Engineer: The target is a DUF4424 domain-containing protein from Moraxellaceae: MDIKTQLFLLTCAFSPLVFANDSTGYVGTGGIQYLKNKNIAMQSEDLFISKKLIKVDYLYKNLSANDVEETVVFPLPAVESFMDSDFARTDTLIKSFKIVANGQNVAYQTHVRAFMQPLKKSGETDWDAKALDVTNAMKECGLSDQELQSPWTQKIDRQLINKKIFNCQNPQIKSLLKGTQYEDEINWSAQVIYSWKQKFKANSITRIQHQYKPLVGGSVALFDTDENKVFCMDQQFKQGLKKSNAEHAPYSALSYILTTGANWAKPIENFKLTVERDPGELVSFCWKGKVTKLSPTRFQMVEKNFVPKQDIDIIFVPVKH

The starting design is a 63-residue minibinder: MKIEIKVVQSPRSPRGPDRRVDLVVRVYDEEGLRVYRWSGVPASKAPEQLEIVKDNVRRGYYE

Predicted starting complex, target first:
Amino acid sequence: MDIKTQLFLLTCAFSPLVFANDSTGYVGTGGIQYLKNKNIAMQSEDLFISKKLIKVDYLYKNLSANDVEETVVFPLPAVESFMDSDFARTDTLIKSFKIVANGQNVAYQTHVRAFMQPLKKSGETDWDAKALDVTNAMKECGLSDQELQSPWTQKIDRQLINKKIFNCQNPQIKSLLKGTQYEDEINWSAQVIYSWKQKFKANSITRIQHQYKPLVGGSVALFDTDENKVFCMDQQFKQGLKKSNAEHAPYSALSYILTTGANWAKPIENFKLTVERDPGELVSFCWKGKVTKLSPTRFQMVEKNFVPKQDIDIIFVPVKH
Amino acid sequence: MKIEIKVVQSPRSPRGPDRRVDLVVRVYDEEGLRVYRWSGVPASKAPEQLEIVKDNVRRGYYE
Repeated sequence: MDIKTQLFLLTCAFSPLVFANDSTGYVGTGGIQYLKNKNIAMQSEDLFISKKLIKVDYLYKNLSANDVEETVVFPLPAVESFMDSDFARTDTLIKSFKIVANGQNVAYQTHVRAFMQPLKKSGETDWDAKALDVTNAMKECGLSDQELQSPWTQKIDRQLINKKIFNCQNPQIKSLLKGTQYEDEINWSAQVIYSWKQKFKANSITRIQHQYKPLVGGSVALFDTDENKVFCMDQQFKQGLKKSNAEHAPYSALSYILTTGANWAKPIENFKLTVERDPGELVSFCWKGKVTKLSPTRFQMVEKNFVPKQDIDIIFVPVKH
Repeated sequence: MKIEIKVVQSPRSPRGPDRRVDLVVRVYDEEGLRVYRWSGVPASKAPEQLEIVKDNVRRGYYE
């Protein structure tokens, strides 16, 4: 199961039980993912990350004497159904997604997946277990692709969706709702996944560019917790917060999956990552290598023959106000 | 702009003494609704942490 396997690697790692203790509501996105190709090398990656825009420019080389065509998958983060409103403006992300290959716009397919947590033997939800893909079951409950794709937007009637699921006769759904007393207690998540077929000409470079407005999470206040260690907020950063009376300011966060870059035939020959913050913010993230400040708001990491072994989580804290 | 502060029971809250709540700030502006959320706060600590959230609202951080 190619899509389900890739989904497990990218989106199941964003389990509602684990991602920032679910308390932050932020979500991550990753780079392009290809299924099992030993002949395609990522020659360069130029990645730009900000709260307003993510864009990336790839150069791929087909190392073989044969043309290669692969299905490429780009998953959006899964979004929990119990969110009062979309915290990441998902409609904006969906509208902004754009792919260009060798100067030509790429048509892509949109897939929607739905997930529910299994139950413990006690009948309680098992938040530690791997989420179950219930997409086909939810469609049998009468949910449309549009309802699955954007259940968290103001244009979709959430009460109607809850009623459809609660009254559903599908055996899997009935089993998972055992013990659920009210329609608004149903917990599920929805995920949008883009895919397209990409041709890589034999012995040739293929340039792929994409951009989108990311899903950006946030929290009502910053606390010094173990969950926040993923941002590597060092003493200098904390001192900056203190100087600005921002030690408990609200924050924004996003993450990016870099480790899919380890799936290519060779290390990434030239890797560049630029992180941009808004004016009046402090930013923090973990990076093993050198971080170069290009400007007050831009930070750059450059690596050669790079094999990404960790993803990146970025925190943005407003300090001017 | 309109800003609301809510305390709601966490969807994943245990029952009994380990009950947990979510602290939520909803911001209504010309672009729509923004939501900031701290999930899973122990109910016993919620009053103290809520005062921090109220202070952040007074300081204009969500504007």

How does it sit?

Analyst: The structures, and every verdict on whether binding rises, falls or holds, are computed rather than measured. Binder Val25, Tyr36, Trp38, Val53 and Tyr62 gather around target Val220, while Trp38, Gln49 and Ile52 meet target Phe223. Binder Asn56, Arg59 and Tyr61 hydrogen-bond to the target backbone, and Arg26 and Glu31 form salt bridges with target Asp84 and Arg89. This is our first template, the running best on which substitutions are made.

Engineer: What does Asn56Val + Tyr61Met do?

Analyst: Predicted affinity is far lower. In the helix, Asn56 hydrogen-bonds to the backbone of target Val220 and His248, while loop residue Tyr61 lies against target Pro250 and Pro318. The new design cannot be placed reliably. Losing the amide, the aromatic ring or both could be responsible.

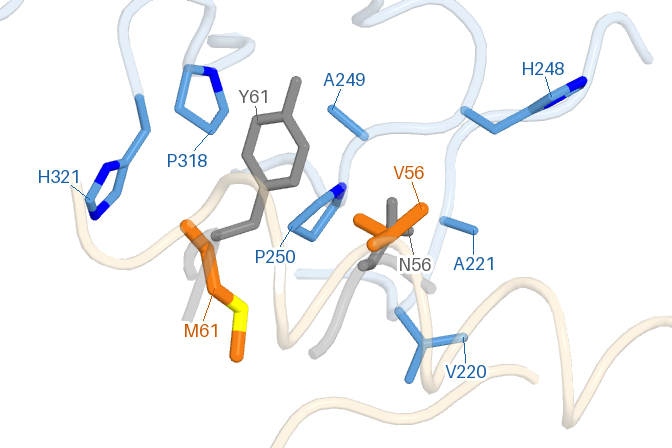
Asn56Val + Tyr61Met laid onto the earlier pose, with old side chains gray, new ones orange, and target residues including Val220, His248 and Pro250 blue. Each close-up shows one of several predicted models, with close polar atoms joined by dashes; the discussion ignores those that don't recur across predictions.

Engineer: And Arg37Asn?

Analyst: Predicted binding is about the same, so the template stays. This third-strand position trades packing against target Met83 for a hydrogen bond to the Asp84 backbone, perhaps an even exchange.

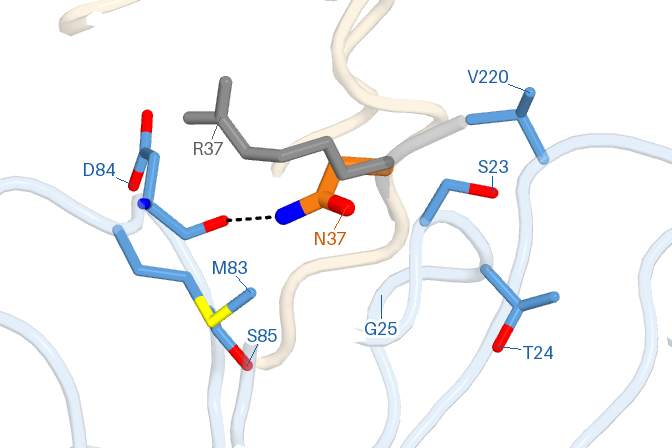
Arg37Asn with target Met83, Asp84 and Ser85.

Engineer: How about Pro17Ser + Tyr62Phe?

Analyst: It comes out ahead in the prediction and becomes the template. Loop position 17 has no lasting target contact either way. Phe62 keeps the ring against target Val220 and Pro250 but loses tyrosine's hydrogen bond to the Val220 backbone. That nonpolar patch may suit phenylalanine, though serine could also help by relaxing its loop.

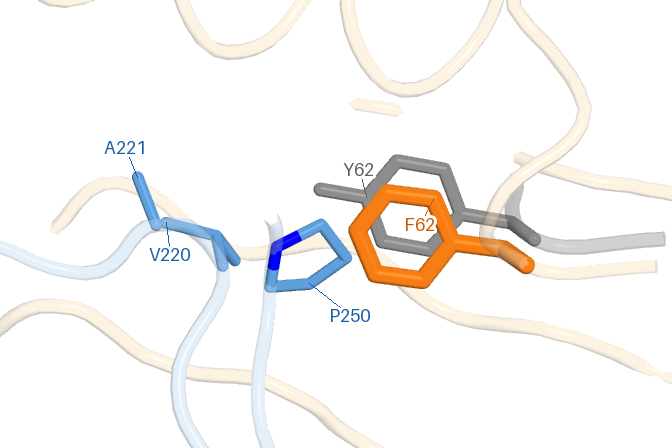
Tyr62Phe with target Val220, Ala221 and Pro250.

Engineer: What happens with Val35Leu?

Analyst: Predicted affinity is higher, and leucine is carried forward. Valine makes no persistent contact from the third strand, whereas leucine reaches target Asp84 and Asp86. Its extra length probably improves the fit. The binder also shifts, bringing its Trp38 against target Thr225.

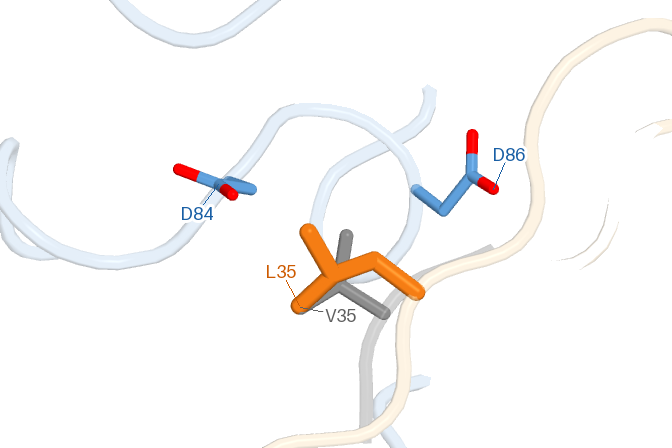
Val35Leu with target Asp84 and Asp86.

Engineer: And Pro11Arg + Gly60Glu?

Analyst: This is expected to be a much weaker binder. Pro11 rests on target Phe82 in the template. The new design sits differently, with Arg11 only grazing target Thr125 and Glu60 only brushing target Pro250. Proline restricts a backbone and glycine permits unusual turns, so either substitution might reshape its loop.

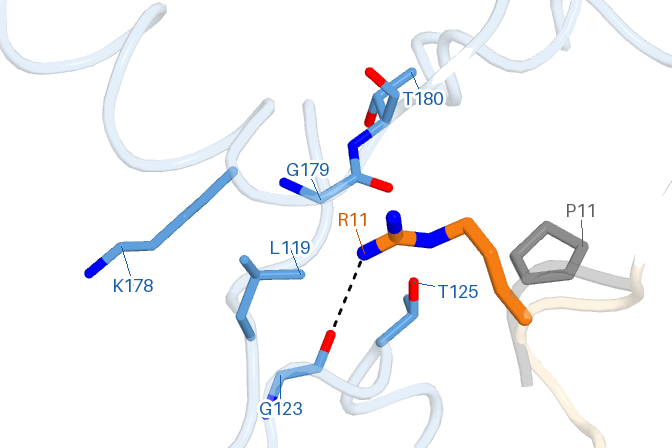
Pro11Arg, with the old binder laid onto the new pose, near target Thr125 and Lys178.

Engineer: What about Arg12Leu + Val27His?

Analyst: It comes out behind in the prediction. Loop residue Leu12 keeps arginine's contact with target Trp127 and adds Phe82, but the binder shifts and its Leu33 and Leu35 leave target Asp86. Position 27 has no stable target contact before or after, so histidine might act by disturbing the second strand. Neither substitution can be blamed alone.

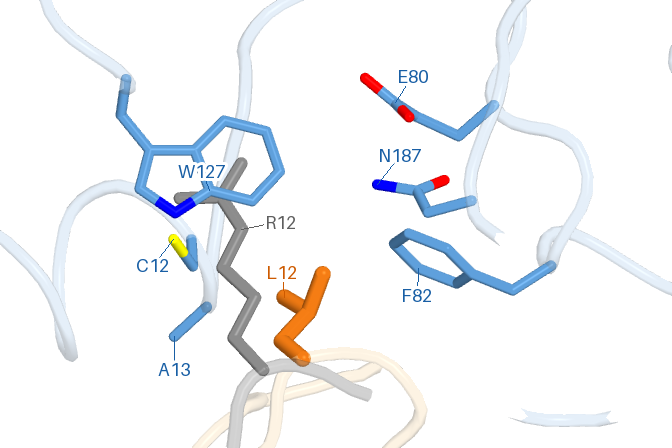
Arg12Leu with target Glu80, Phe82 and Trp127.

Engineer: How does Val53Pro fare?

Analyst: Predicted affinity drops sharply. Proline still touches target Val220, as valine does, but it lacks the backbone hydrogen a helix needs and probably distorts this one. In the shifted pose, binder Gln49 loses target Phe223 and binder Trp38 loses target Thr225. New contacts elsewhere apparently do not compensate.

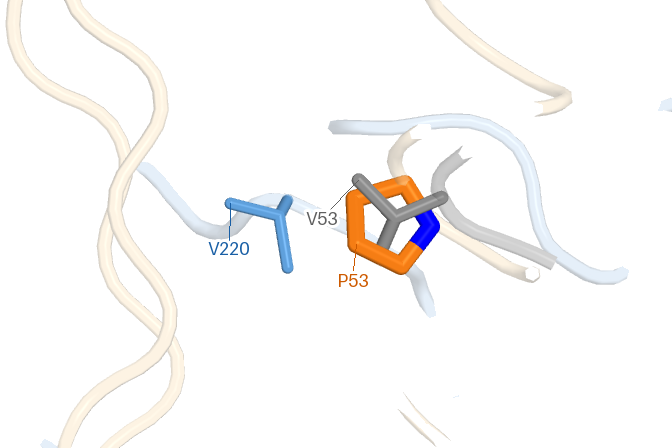
Val53Pro with target Val220.

Engineer: And Arg34Tyr + Gly60Ser?

Analyst: That design falls far behind in the prediction. Third-strand Arg34 sits near target Arg89, so removing its charge might seem helpful. Yet the binder adopts another pose, with Tyr34 merely skimming target Ser85 and Gln154. Ser60, like glycine, holds no steady contact. Both designs replacing Gly60 change pose, hinting that its loop needs glycine, though neither isolates it.

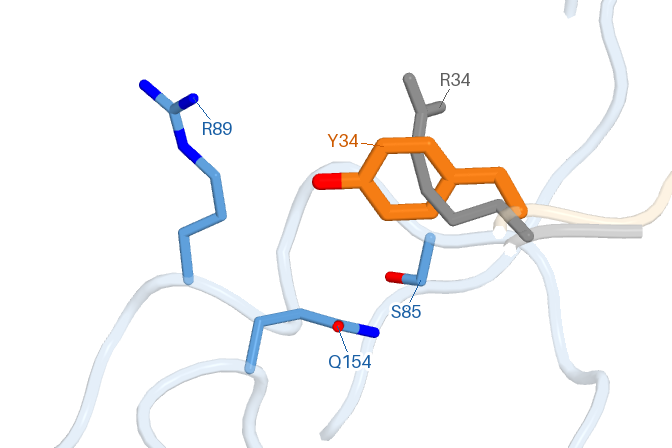
Arg34Tyr, with the old binder laid onto the new pose, near target Ser85, Arg89 and Gln154.

Engineer: What does Val25Arg + Tyr28His give?

Analyst: A far lower predicted affinity. Both positions are on the second strand. Arg25 still meets target Val220, but brings charge into a nonpolar cluster, which is probably costly. His28 loses tyrosine's faint contact with target Gln154, and the shifted binder gives up the salt bridge from its Arg26 to target Asp84.

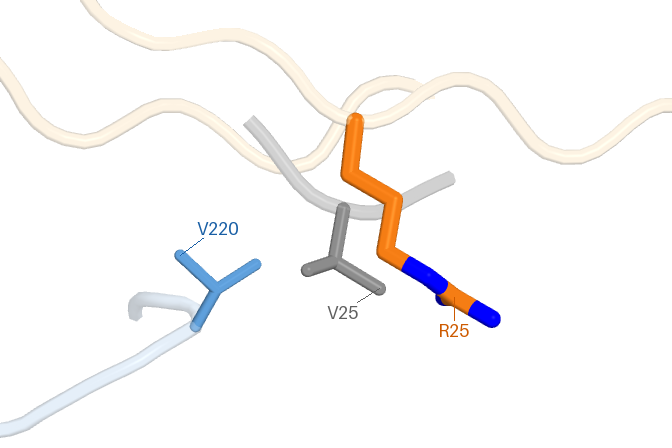
Val25Arg with target Val220.

Engineer: How about Trp38Arg + Gly40Ala?

Analyst: It is expected to be a stronger binder and becomes the template. On the third strand, Arg38 keeps tryptophan's contact with target Phe223 but loses Thr225, while Ala40 adds a light touch on target Thr11 and Cys12. As the pose shifts, binder Pro11 reaches target Asn187, and binder Arg15 hydrogen-bonds to the backbone of target Gly123 and Lys178. Arginine can lie well against an aromatic ring, but the gain may come from the overall repositioning.

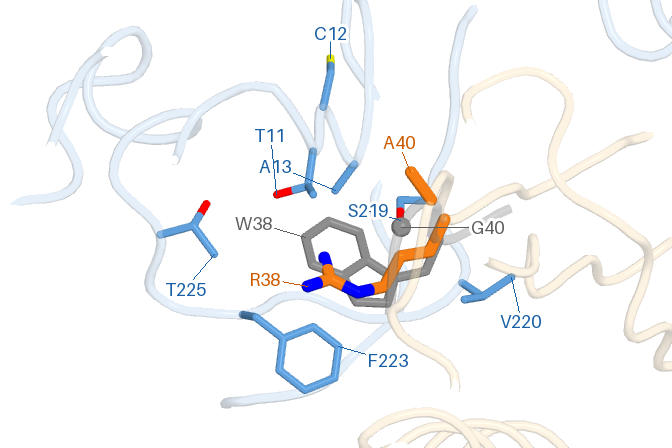
Trp38Arg + Gly40Ala with target Thr11, Cys12, Phe223 and Thr225.

Engineer: And Tyr61Phe?

Analyst: Predicted affinity is essentially unchanged, and the template keeps tyrosine. Phenylalanine loses the hydrogen bond to the backbone of target Asn245 but still lies against Ala249, Pro250, Pro318 and His321. The ring seems to matter more than the hydroxyl, although contacts also rearrange elsewhere.

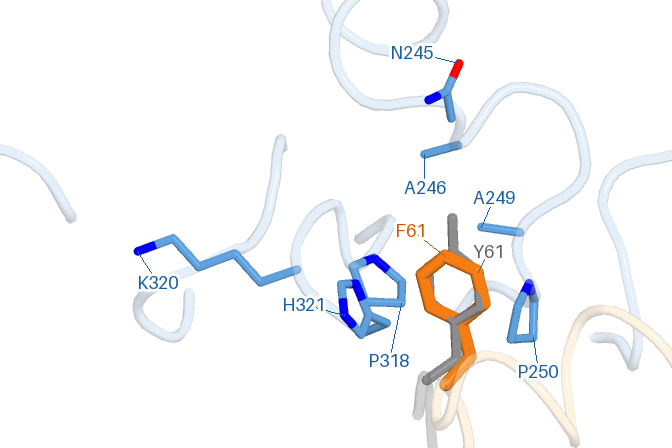
Tyr61Phe with target Asn245, Pro250, Pro318 and His321.

Engineer: What happens with Val25Thr + Arg59Lys?

Analyst: It comes out far behind in the prediction. Thr25 scarcely reaches target Val220, where valine packs. In the helix, Lys59 keeps a backbone hydrogen bond to target His321 but loses arginine's hydrogen bond and packing with target Asn245. Either loss could matter, and this is another setback involving a polar residue at binder position 25.

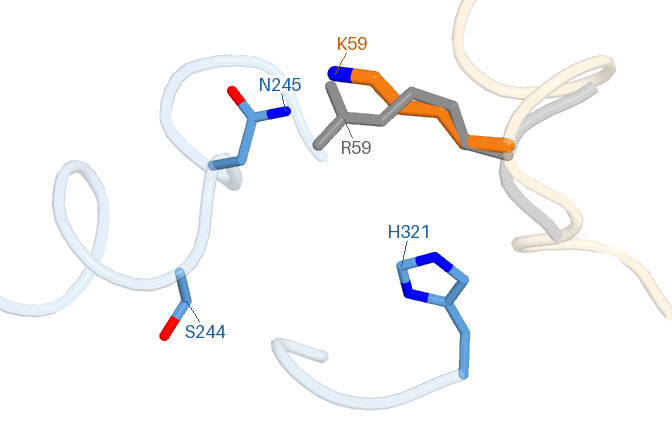
Arg59Lys with target Ser244, Asn245 and His321.

Engineer: What about Tyr61Phe + Glu63Asp?

Analyst: The prediction puts it about level with the template, which stays. Phe61 again preserves the ring's packing without the bond to target Asn245. Neither acid at the binder's last position engages the target consistently, which may explain why shortening it is tolerated.

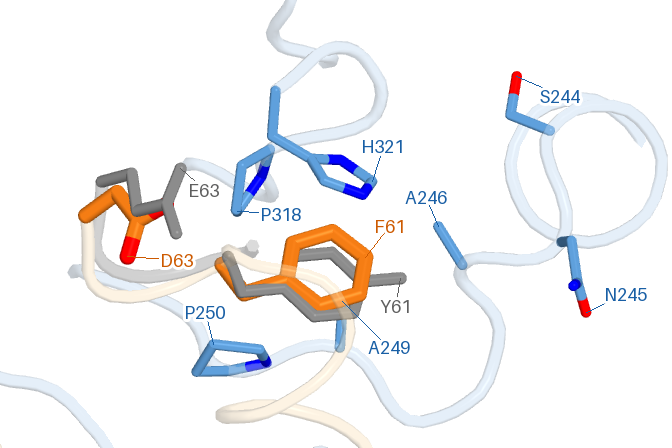
Tyr61Phe + Glu63Asp with target Asn245, Ala249, Pro250 and Pro318.

Engineer: And Arg15Lys + Glu63Asp?

Analyst: Expected binding is similar, so neither is kept. Loop residue Lys15 exchanges arginine's hydrogen bonds to target Gly123 and Lys178 for packing and a backbone hydrogen bond with target Glu124. Asp63 remains uninvolved. The loop around position 15 appears to have more than one workable arrangement.

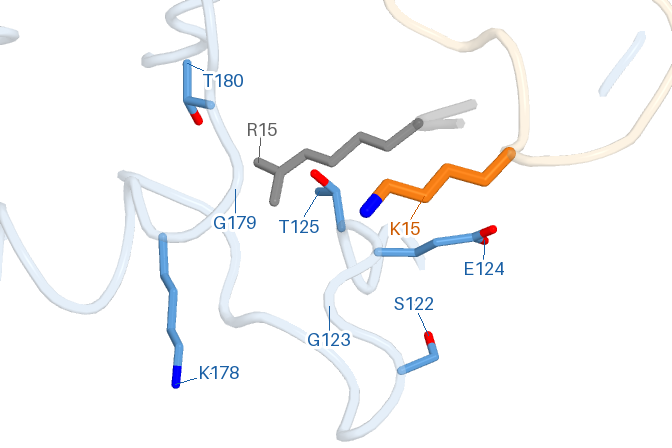
Arg15Lys with target Gly123, Glu124 and Lys178.

Engineer: How does Glu31Lys + Asn56Glu fare?

Analyst: It is expected to be a far weaker binder, and no dependable pose emerges. Lys31 puts a positive charge where the template's loop forms a salt bridge with target Arg89. Glu56 replaces the amide bonded to target Val220 and His248 with a longer, charged side chain that cannot donate hydrogen bonds. Either could undo the interface.

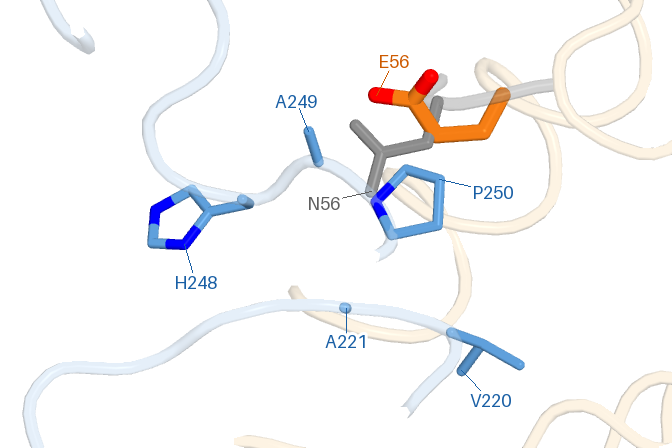
Asn56Glu with target Val220, His248 and Pro250.

Engineer: Which design is best overall?

Analyst: The one carrying Pro17Ser + Val35Leu + Trp38Arg + Gly40Ala + Tyr62Phe: MKIEIKVVQSPRSPRGSDRRVDLVVRVYDEEGLRLYRRSAVPASKAPEQLEIVKDNVRRGYFE

Its predicted affinity is far higher than the starting design's, and its interface is modelled with confidence.

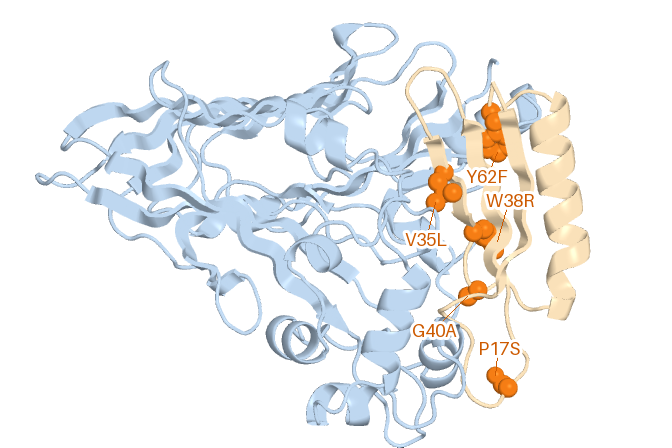
The whole final complex, with the target pale blue, the binder pale orange and side chains that differ from the start as orange spheres.

Engineer: What does this target want from a binder?

Analyst: The predictions favor a largely nonpolar cluster around target Val220, supplied by binder Val25, Tyr36, Val53 and Phe62, and an aromatic ring at binder position 61 against target Pro250 and Pro318. The hydroxyls at 61 and 62 look dispensable. Target Phe223 accepts binder Arg38 alongside Gln49 and Ile52. Leucine is favored over valine at binder position 35, although its contacts do not persist in the final pose.

Around that core, they favor binder Asn56 and Arg59 for bonding to the target backbone, Arg26 opposite target Asp84, and the acids Asp29 and Glu31 opposite target Arg89. They disfavor proline at binder helix position 53. With less certainty, because the substitutions come in pairs, they also argue against polar residues at 25, charge reversal at 31, and replacing Asn56 or Gly60.